# Designing a minibinder against a Paenibacillus restriction endonuclease

A tryptophan on one of the target's helices marked this site, with hydrophobic residues beside it and charged ones around the edges. The target was a restriction endonuclease from an unclassified Paenibacillus, or possibly one domain of it, and the binder was a helical protein of 94 residues.

Target sequence: MAESKGKMYEEYIKSFFEKWGNSLSIVLSKGELEWVEKQYKIVGASGMKWSFDIAFLVRDENGQEYKFIIEAKNYRTSKLTPGEVSELAGKISEINDIAGVILISSNDLSKNSELVASHHNFECWKMPFNEGDTSYLIINKELKLIQAFDEESYNTLNRVEEEYETIITYADGRIERLNL

Starting binder: SLREARRELFLMLMAALERLPEELHPRIIEVVRRAVRHARSKGKEAEEERTAKALSRFLKRLIKAPPKSEGELDAILAEAIREHPEAFAPLRGQ

Here is the predicted structure of the unmutated complex.
Amino acid sequence: MAESKGKMYEEYIKSFFEKWGNSLSIVLSKGELEWVEKQYKIVGASGMKWSFDIAFLVRDENGQEYKFIIEAKNYRTSKLTPGEVSELAGKISEINDIAGVILISSNDLSKNSELVASHHNFECWKMPFNEGDTSYLIINKELKLIQAFDEESYNTLNRVEEEYETIITYADGRIERLNL
Amino acid sequence: SLREARRELFLMLMAALERLPEELHPRIIEVVRRAVRHARSKGKEAEEERTAKALSRFLKRLIKAPPKSEGELDAILAEAIREHPEAFAPLRGQ
């Protein structure tokens, strides 16, 4: 069912940020991870109660809070539309203290969706997902880099552009760089 | 760009933490934290970008030749400090 697959994807992404959100916060120099919440709800400036798929909060050494919003879209045959990106931007505009927005999709974004996302300074991540995945696969188009954490996850890809660098970490700790 | 360098640093940090023993994680995290914080305090994106790239190279070394102790890790860090003294300035003398 579409609802069940969407909830599974949200949980997959939530688990990623529970594991790696602190590392990301440190790289961004925003402080330490305090919490990650699924189905984050907050009342916006209009009085509407908005819901976001995932949020996480970090706190710096001065006590300043930085809130990040993640929208996770598990689209298999369709792509996130520019209208959906604009709708998210409208919701974000009602909330104080949003330090960043990450759009995560199992599929590519359309060219027009990427333009709207870029205009709003949203980060766009592609994280393919199949039911039952216990590891992560991240495709970074800007760096032409694929990160896999086991061979099985990498082997779910049908096609990889030749200019992409792939890093695979095997269970025994061996690292393999492909497509150099 | 700084955005691209930060993305690569994040990916390399994840890879390093997945592959190296948990007892080394606090040291690796501290190196990254101190270098990134120092670079940001200078207020120049070019400094942040250079630091992120130097950290990524350091982490790649850890991944390719995984240390089994803090002593081995610190030896690799010492080489990184010699190669990029400004990026690793807060870690000199450790």

All structures and outcomes here were computed, not measured. Each round mutated the parent, meaning the best design up to that point, and was compared with it.

## Round 1: E8F+L9F

On the binder's first helix, E8 had no steady contact, while L9 lay against target V27. With E8F+L9F, the binder was predicted to bind far worse. No reliable pose emerged, and the parent stayed. A bulky ring may have fitted poorly beside V27, though either mutation could have been responsible.

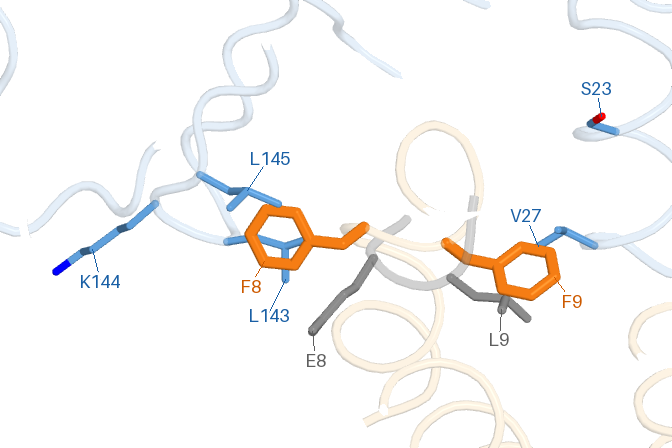
E8F+L9F near target S23, V27 and L143, with old side chains in gray, new ones in orange and target residues in blue. These views use one predicted model apiece and draw its polar contacts as dashes; the text counts only contacts that most of the models share.

## Round 2: R6F+R7S+M14P

In the same helix, R6 touched target V27, R7 touched L143, and M14 rested on F16 and W20. The takeaway for R6F+R7S+M14P was that predicted binding deteriorated sharply. The variant could not be placed with confidence and was dropped. Proline lacks the backbone NH that a helix needs, making M14P a plausible but unproven cause.

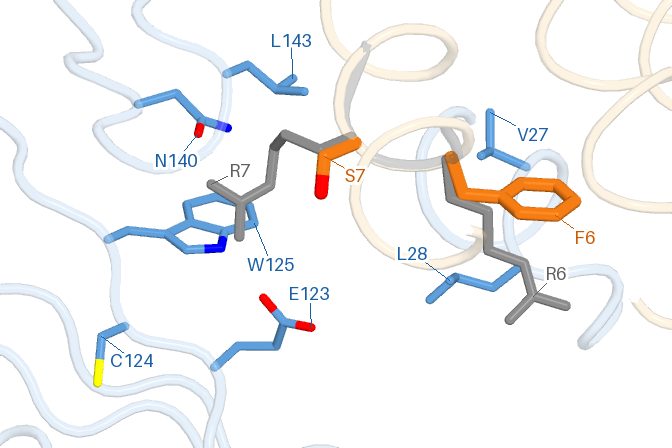
R6F and R7S near target V27, L28, E123 and L143.

## Round 3: R19L+R40A

Binder R19, in the first helix, hydrogen-bonded to target T169. R40, in the second, hydrogen-bonded to the target backbone at L28 and S29 but sat near the positively charged K30. Due to R19L+R40A, the modelled interaction was reinforced, and this variant became the parent.

L19 packed against target I167 and I175, while A40 only grazed S29. As the pose shifted, binder I63 gained packing and a backbone hydrogen bond with target R177, and binder L11 left target L145. Leucine may have suited the nonpolar strand residues, and alanine may have relieved repulsion from K30, but their shares could not be separated.

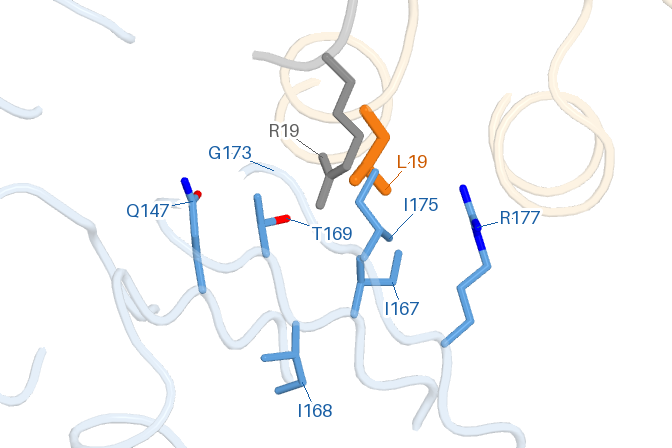
R19L beside target I167, T169 and I175.

## Round 4: R6Q+L11V+S56A

Binder R6 now touched target V27 and L28, and L11 touched I138 and L143. S56, in the third helix, had no steady contact. The combination R6Q+L11V+S56A proved favorable for predicted binding and was carried forward.

Q6 kept L28, V11 settled against Q147 and I167, and A56 remained off the interface. The pose moved again: binder R3 gained a salt bridge with target E142, M14 reached F149, and L19 traded I167 for G173, while I63 lost its hold on R177. The smaller valine perhaps let the helix reseat, although no mutation was tested alone.

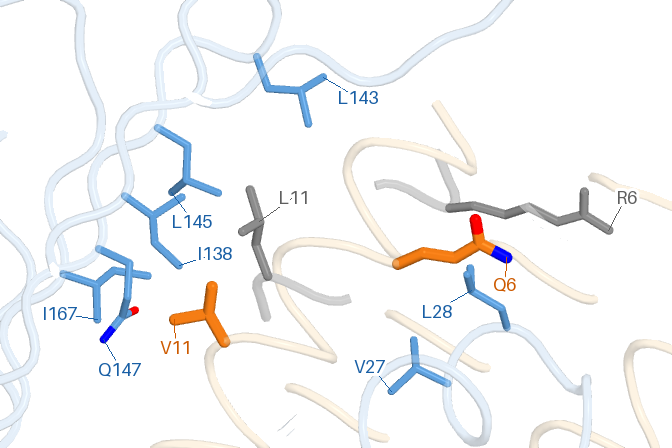
R6Q and L11V among target V27, L28, L143, Q147 and I167.

## Round 5: E8V

In this parent, binder E8 formed a salt bridge with target R177 while lying close to the like-charged E165. Given E8V, the binder was expected to bind worse, so the parent was kept.

V8 packed on target Y164 and L178 in a shifted pose. Binder R3 gained contacts with target N121 and E123 but lost its bridge to E142, while V11 left Q147 and M14 left F149. The new contacts apparently did not repay those losses and the missing R177 bridge.

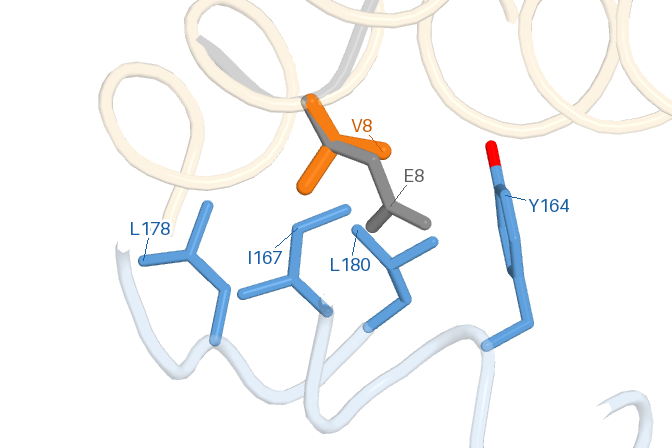
E8V near target Y164, I167 and L178.

## Round 6: R3P+R7S

Binder R3 formed salt bridges with target E123 and E142, R7 bridged to E123, and both touched L143. For R3P+R7S, the upshot was a steep fall in predicted binding. With no dependable pose, the variant was set aside. Removing both positive charges probably left this acidic patch without partners, and proline may also have disturbed the start of the helix.

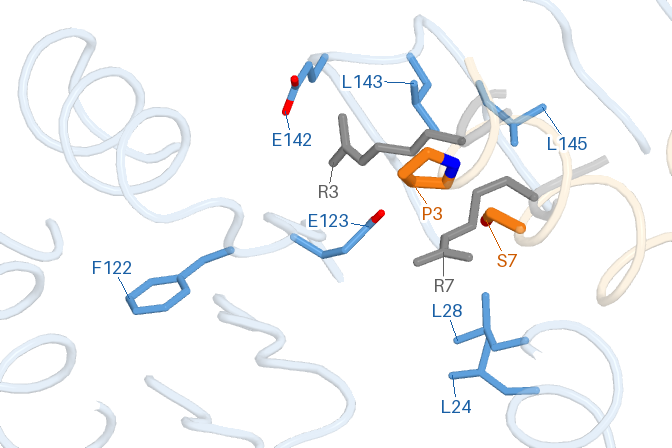
R3P+R7S facing target E123, E142 and L143.

## Round 7: L9R

Binder L9 still rested on target V27. L9R severely undermined the modelled interaction, leaving no credible pose, and the parent stood. This single change suggested that the position needed a compact nonpolar side chain, since valine offers nothing to offset a charge. That reading also fitted round 1, where the larger phenylalanine was tried.

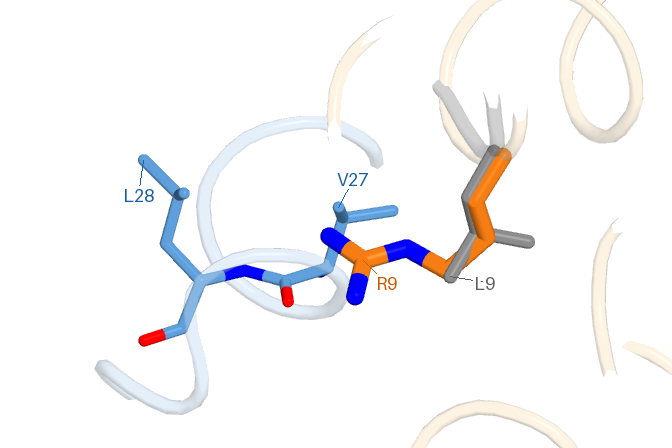
L9R beside target V27 and L28.

## Round 8: E8A

Binder E8 lay between an attractive target R177 and a repulsive E165. The effect of E8A was unfavorable for predicted binding, and it was not kept.

A8 made no steady contact. The pose shifted, separating binder R3 from target E142, L19 from G173, and R37 from E61. Both alanine and valine had now fallen short, suggesting that glutamate helped hold this parent in position despite the nearby negative charge.

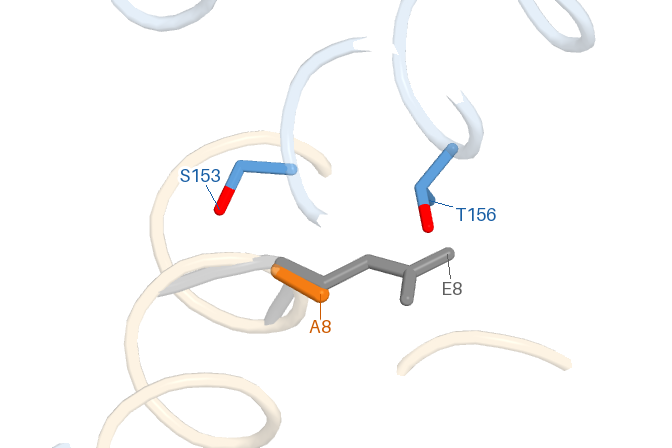
E8A with target S153 and T156.

## Round 9: M14Q+A15E

Midway along the first helix, binder M14 packed against target F16, W20 and F149, and A15 touched I175. Carrying M14Q+A15E, the binder was predicted to bind much more weakly. No convincing pose was found, and the parent remained. Both mutations put polar groups against hydrophobic surfaces, where shedding water would probably have been costly.

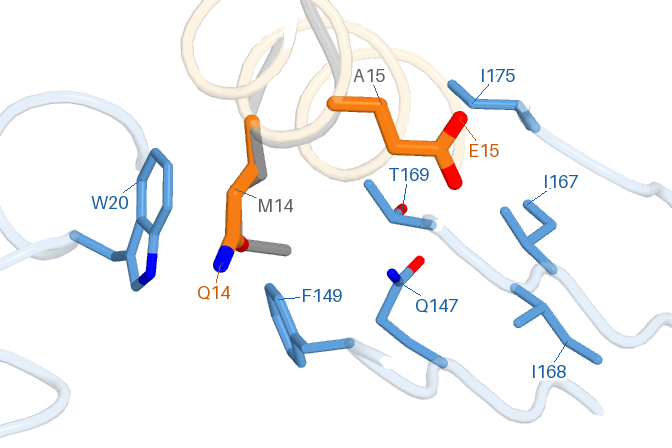
M14Q+A15E near target W20, F149, I167 and I175.

## Round 10: E8D+F10M+L19E

Binder E8 bridged to target R177, F10 lay across W20, S23, L24 and V27, and L19 touched G173. The takeaway for E8D+F10M+L19E was a large decline in computed binding. The variant had no trustworthy pose and was discarded. A shorter acid, a lost aromatic ring and a new charge at a packing position could each have contributed.

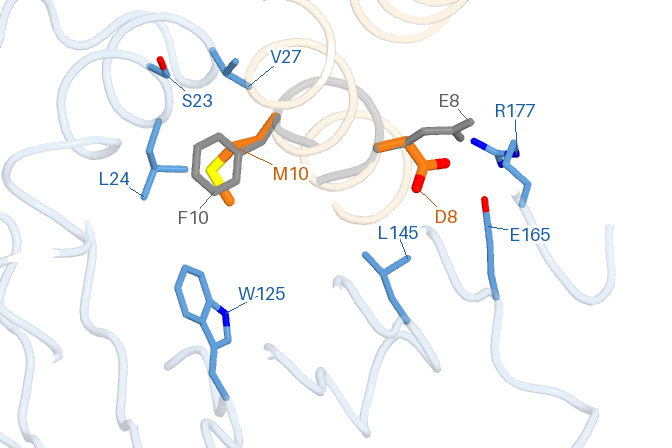
E8D and F10M near target L24, V27, E165 and R177.

## Round 11: F10L+V36L

Binder F10 covered the target helix around W20 and L24, while V36, in the second helix, touched S29 in the adjoining loop. Due to F10L+V36L, the predicted interaction was badly weakened. The pose was left uncertain, and the parent was retained. Leucine may have been too small to replace the ring at position 10, too long for position 36, or both.

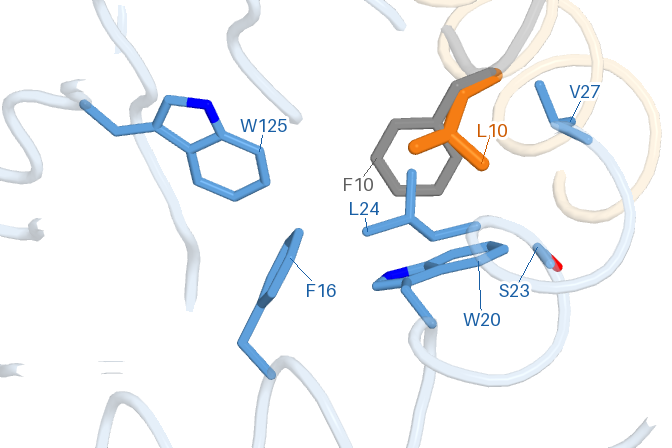
F10L among target F16, W20, S23, L24 and V27.

## Round 12: E4R

Near the start of the first helix, binder E4 only brushed target L143. E4R was favorable for modelled binding and gave the new parent.

R4 packed against L143, hydrogen-bonded to its backbone and formed a salt bridge with target E165. The gain belonged to this one mutation, probably because arginine combined a long packing surface with a positive tip suited to the acidic surroundings.

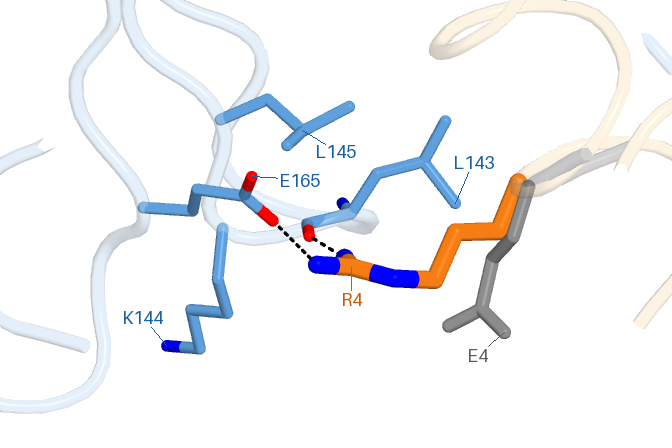
E4R beside target L143, K144, L145 and E165.

## Round 13: E8Y+F10Y+V11P

Binder E8 sat near target E165, now without a steady R177 bridge. F10 touched F16, W20, S23 and L24, and V11 touched Q147 and I167. With E8Y+F10Y+V11P, the binder was expected to bind far less well. It could not be positioned reliably and was dropped. Proline may have distorted the main binding helix, which obscured any effect of the tyrosines.

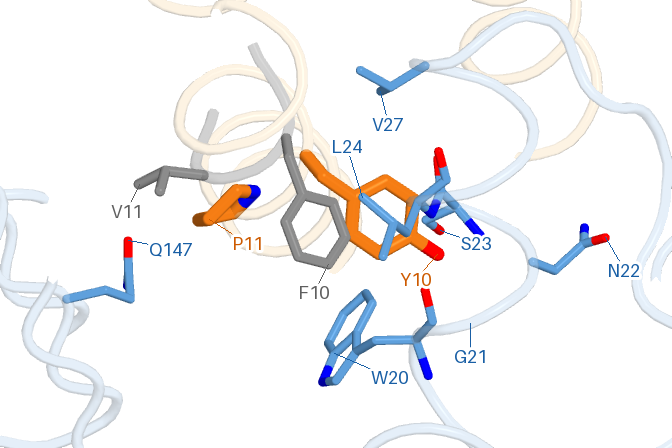
F10Y and V11P near target W20, S23, L24 and Q147.

## Round 14: L9F+F10Y+L13Q

Binder L9, F10 and L13 lined the target helix, with L9 on V27, F10 around W20 and L24, and L13 on S23. For L9F+F10Y+L13Q, predicted binding deteriorated greatly. No firm pose resulted, and the parent stayed. Extra bulk and polar groups plausibly disrupted a close nonpolar fit, but the individual effects were unresolved.

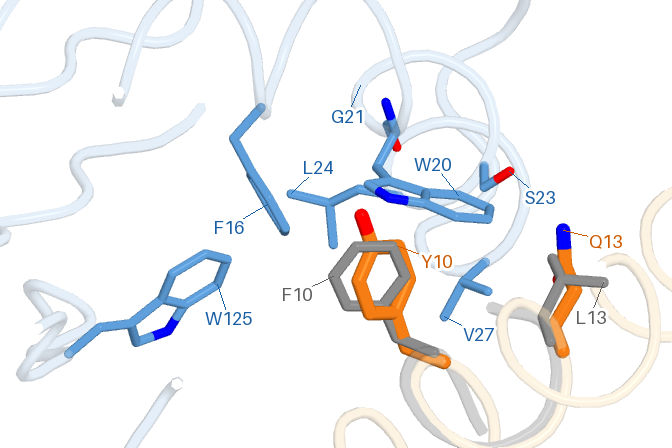
F10Y and L13Q near target F16, W20, S23 and L24.

## Round 15: V36A

Binder V36 rested against target S29. V36A strongly undermined the computed interaction, yielding no reliable pose, and was not adopted. So modest a contact did not readily explain so large an effect. Valine may also have supported the binder's own helix packing.

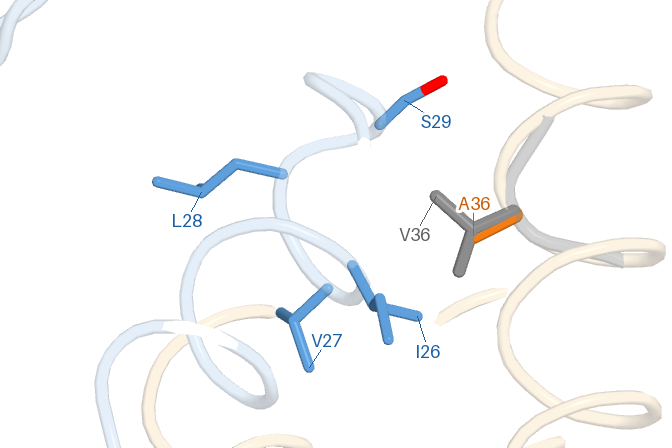
V36A near target I26, V27, L28 and S29.

## What this target wanted from a binder

The best design came from round 12 and carried E4R+R6Q+L11V+R19L+R40A+S56A. It was predicted to bind far better than the starting design, with a confidently modelled interface.

Final binder: SLRRAQRELFVMLMAALELLPEELHPRIIEVVRRAVRHAASKGKEAEEERTAKALARFLKRLIKAPPKSEGELDAILAEAIREHPEAFAPLRGQ

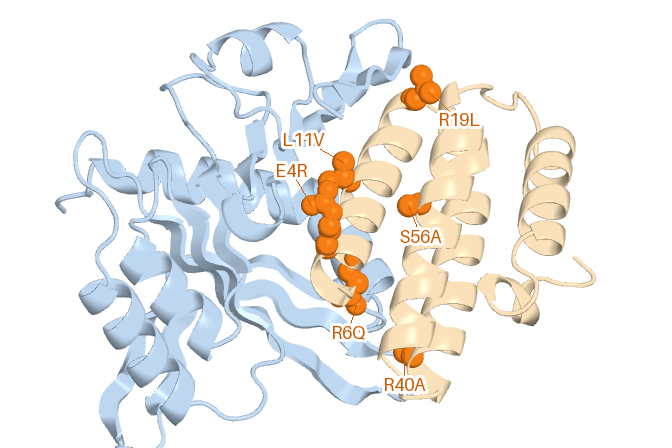
The final complex, with the target in pale blue, the binder in pale orange and side chains that differ from the start as orange spheres.

The predictions favored an unbroken first helix with a hydrophobic face. Binder F10, M14 and L17 gathered around target W20, while L9 and L13 covered V27 and S23. Binder V11, A15 and L19 faced the target's strands around I167, G173 and I175. Every variant that replaced F10 was predicted to be far worse, although each also carried other mutations.

At the edges, the predictions favored complementary charges: binder R3 against target E123 and E142, R4 against E165, and E18 against K19. On the second helix, R33 and R37 paired with target E32 and E61. Valine was preferred to alanine at binder position 36, and glutamate to valine or alanine at position 8.

The predictions argued against a charge at binder position 9. Less directly, because these changes came in combinations, they also argued against prolines in the first helix, polar or bulkier groups on its hydrophobic face, and removing R3 and R7 together.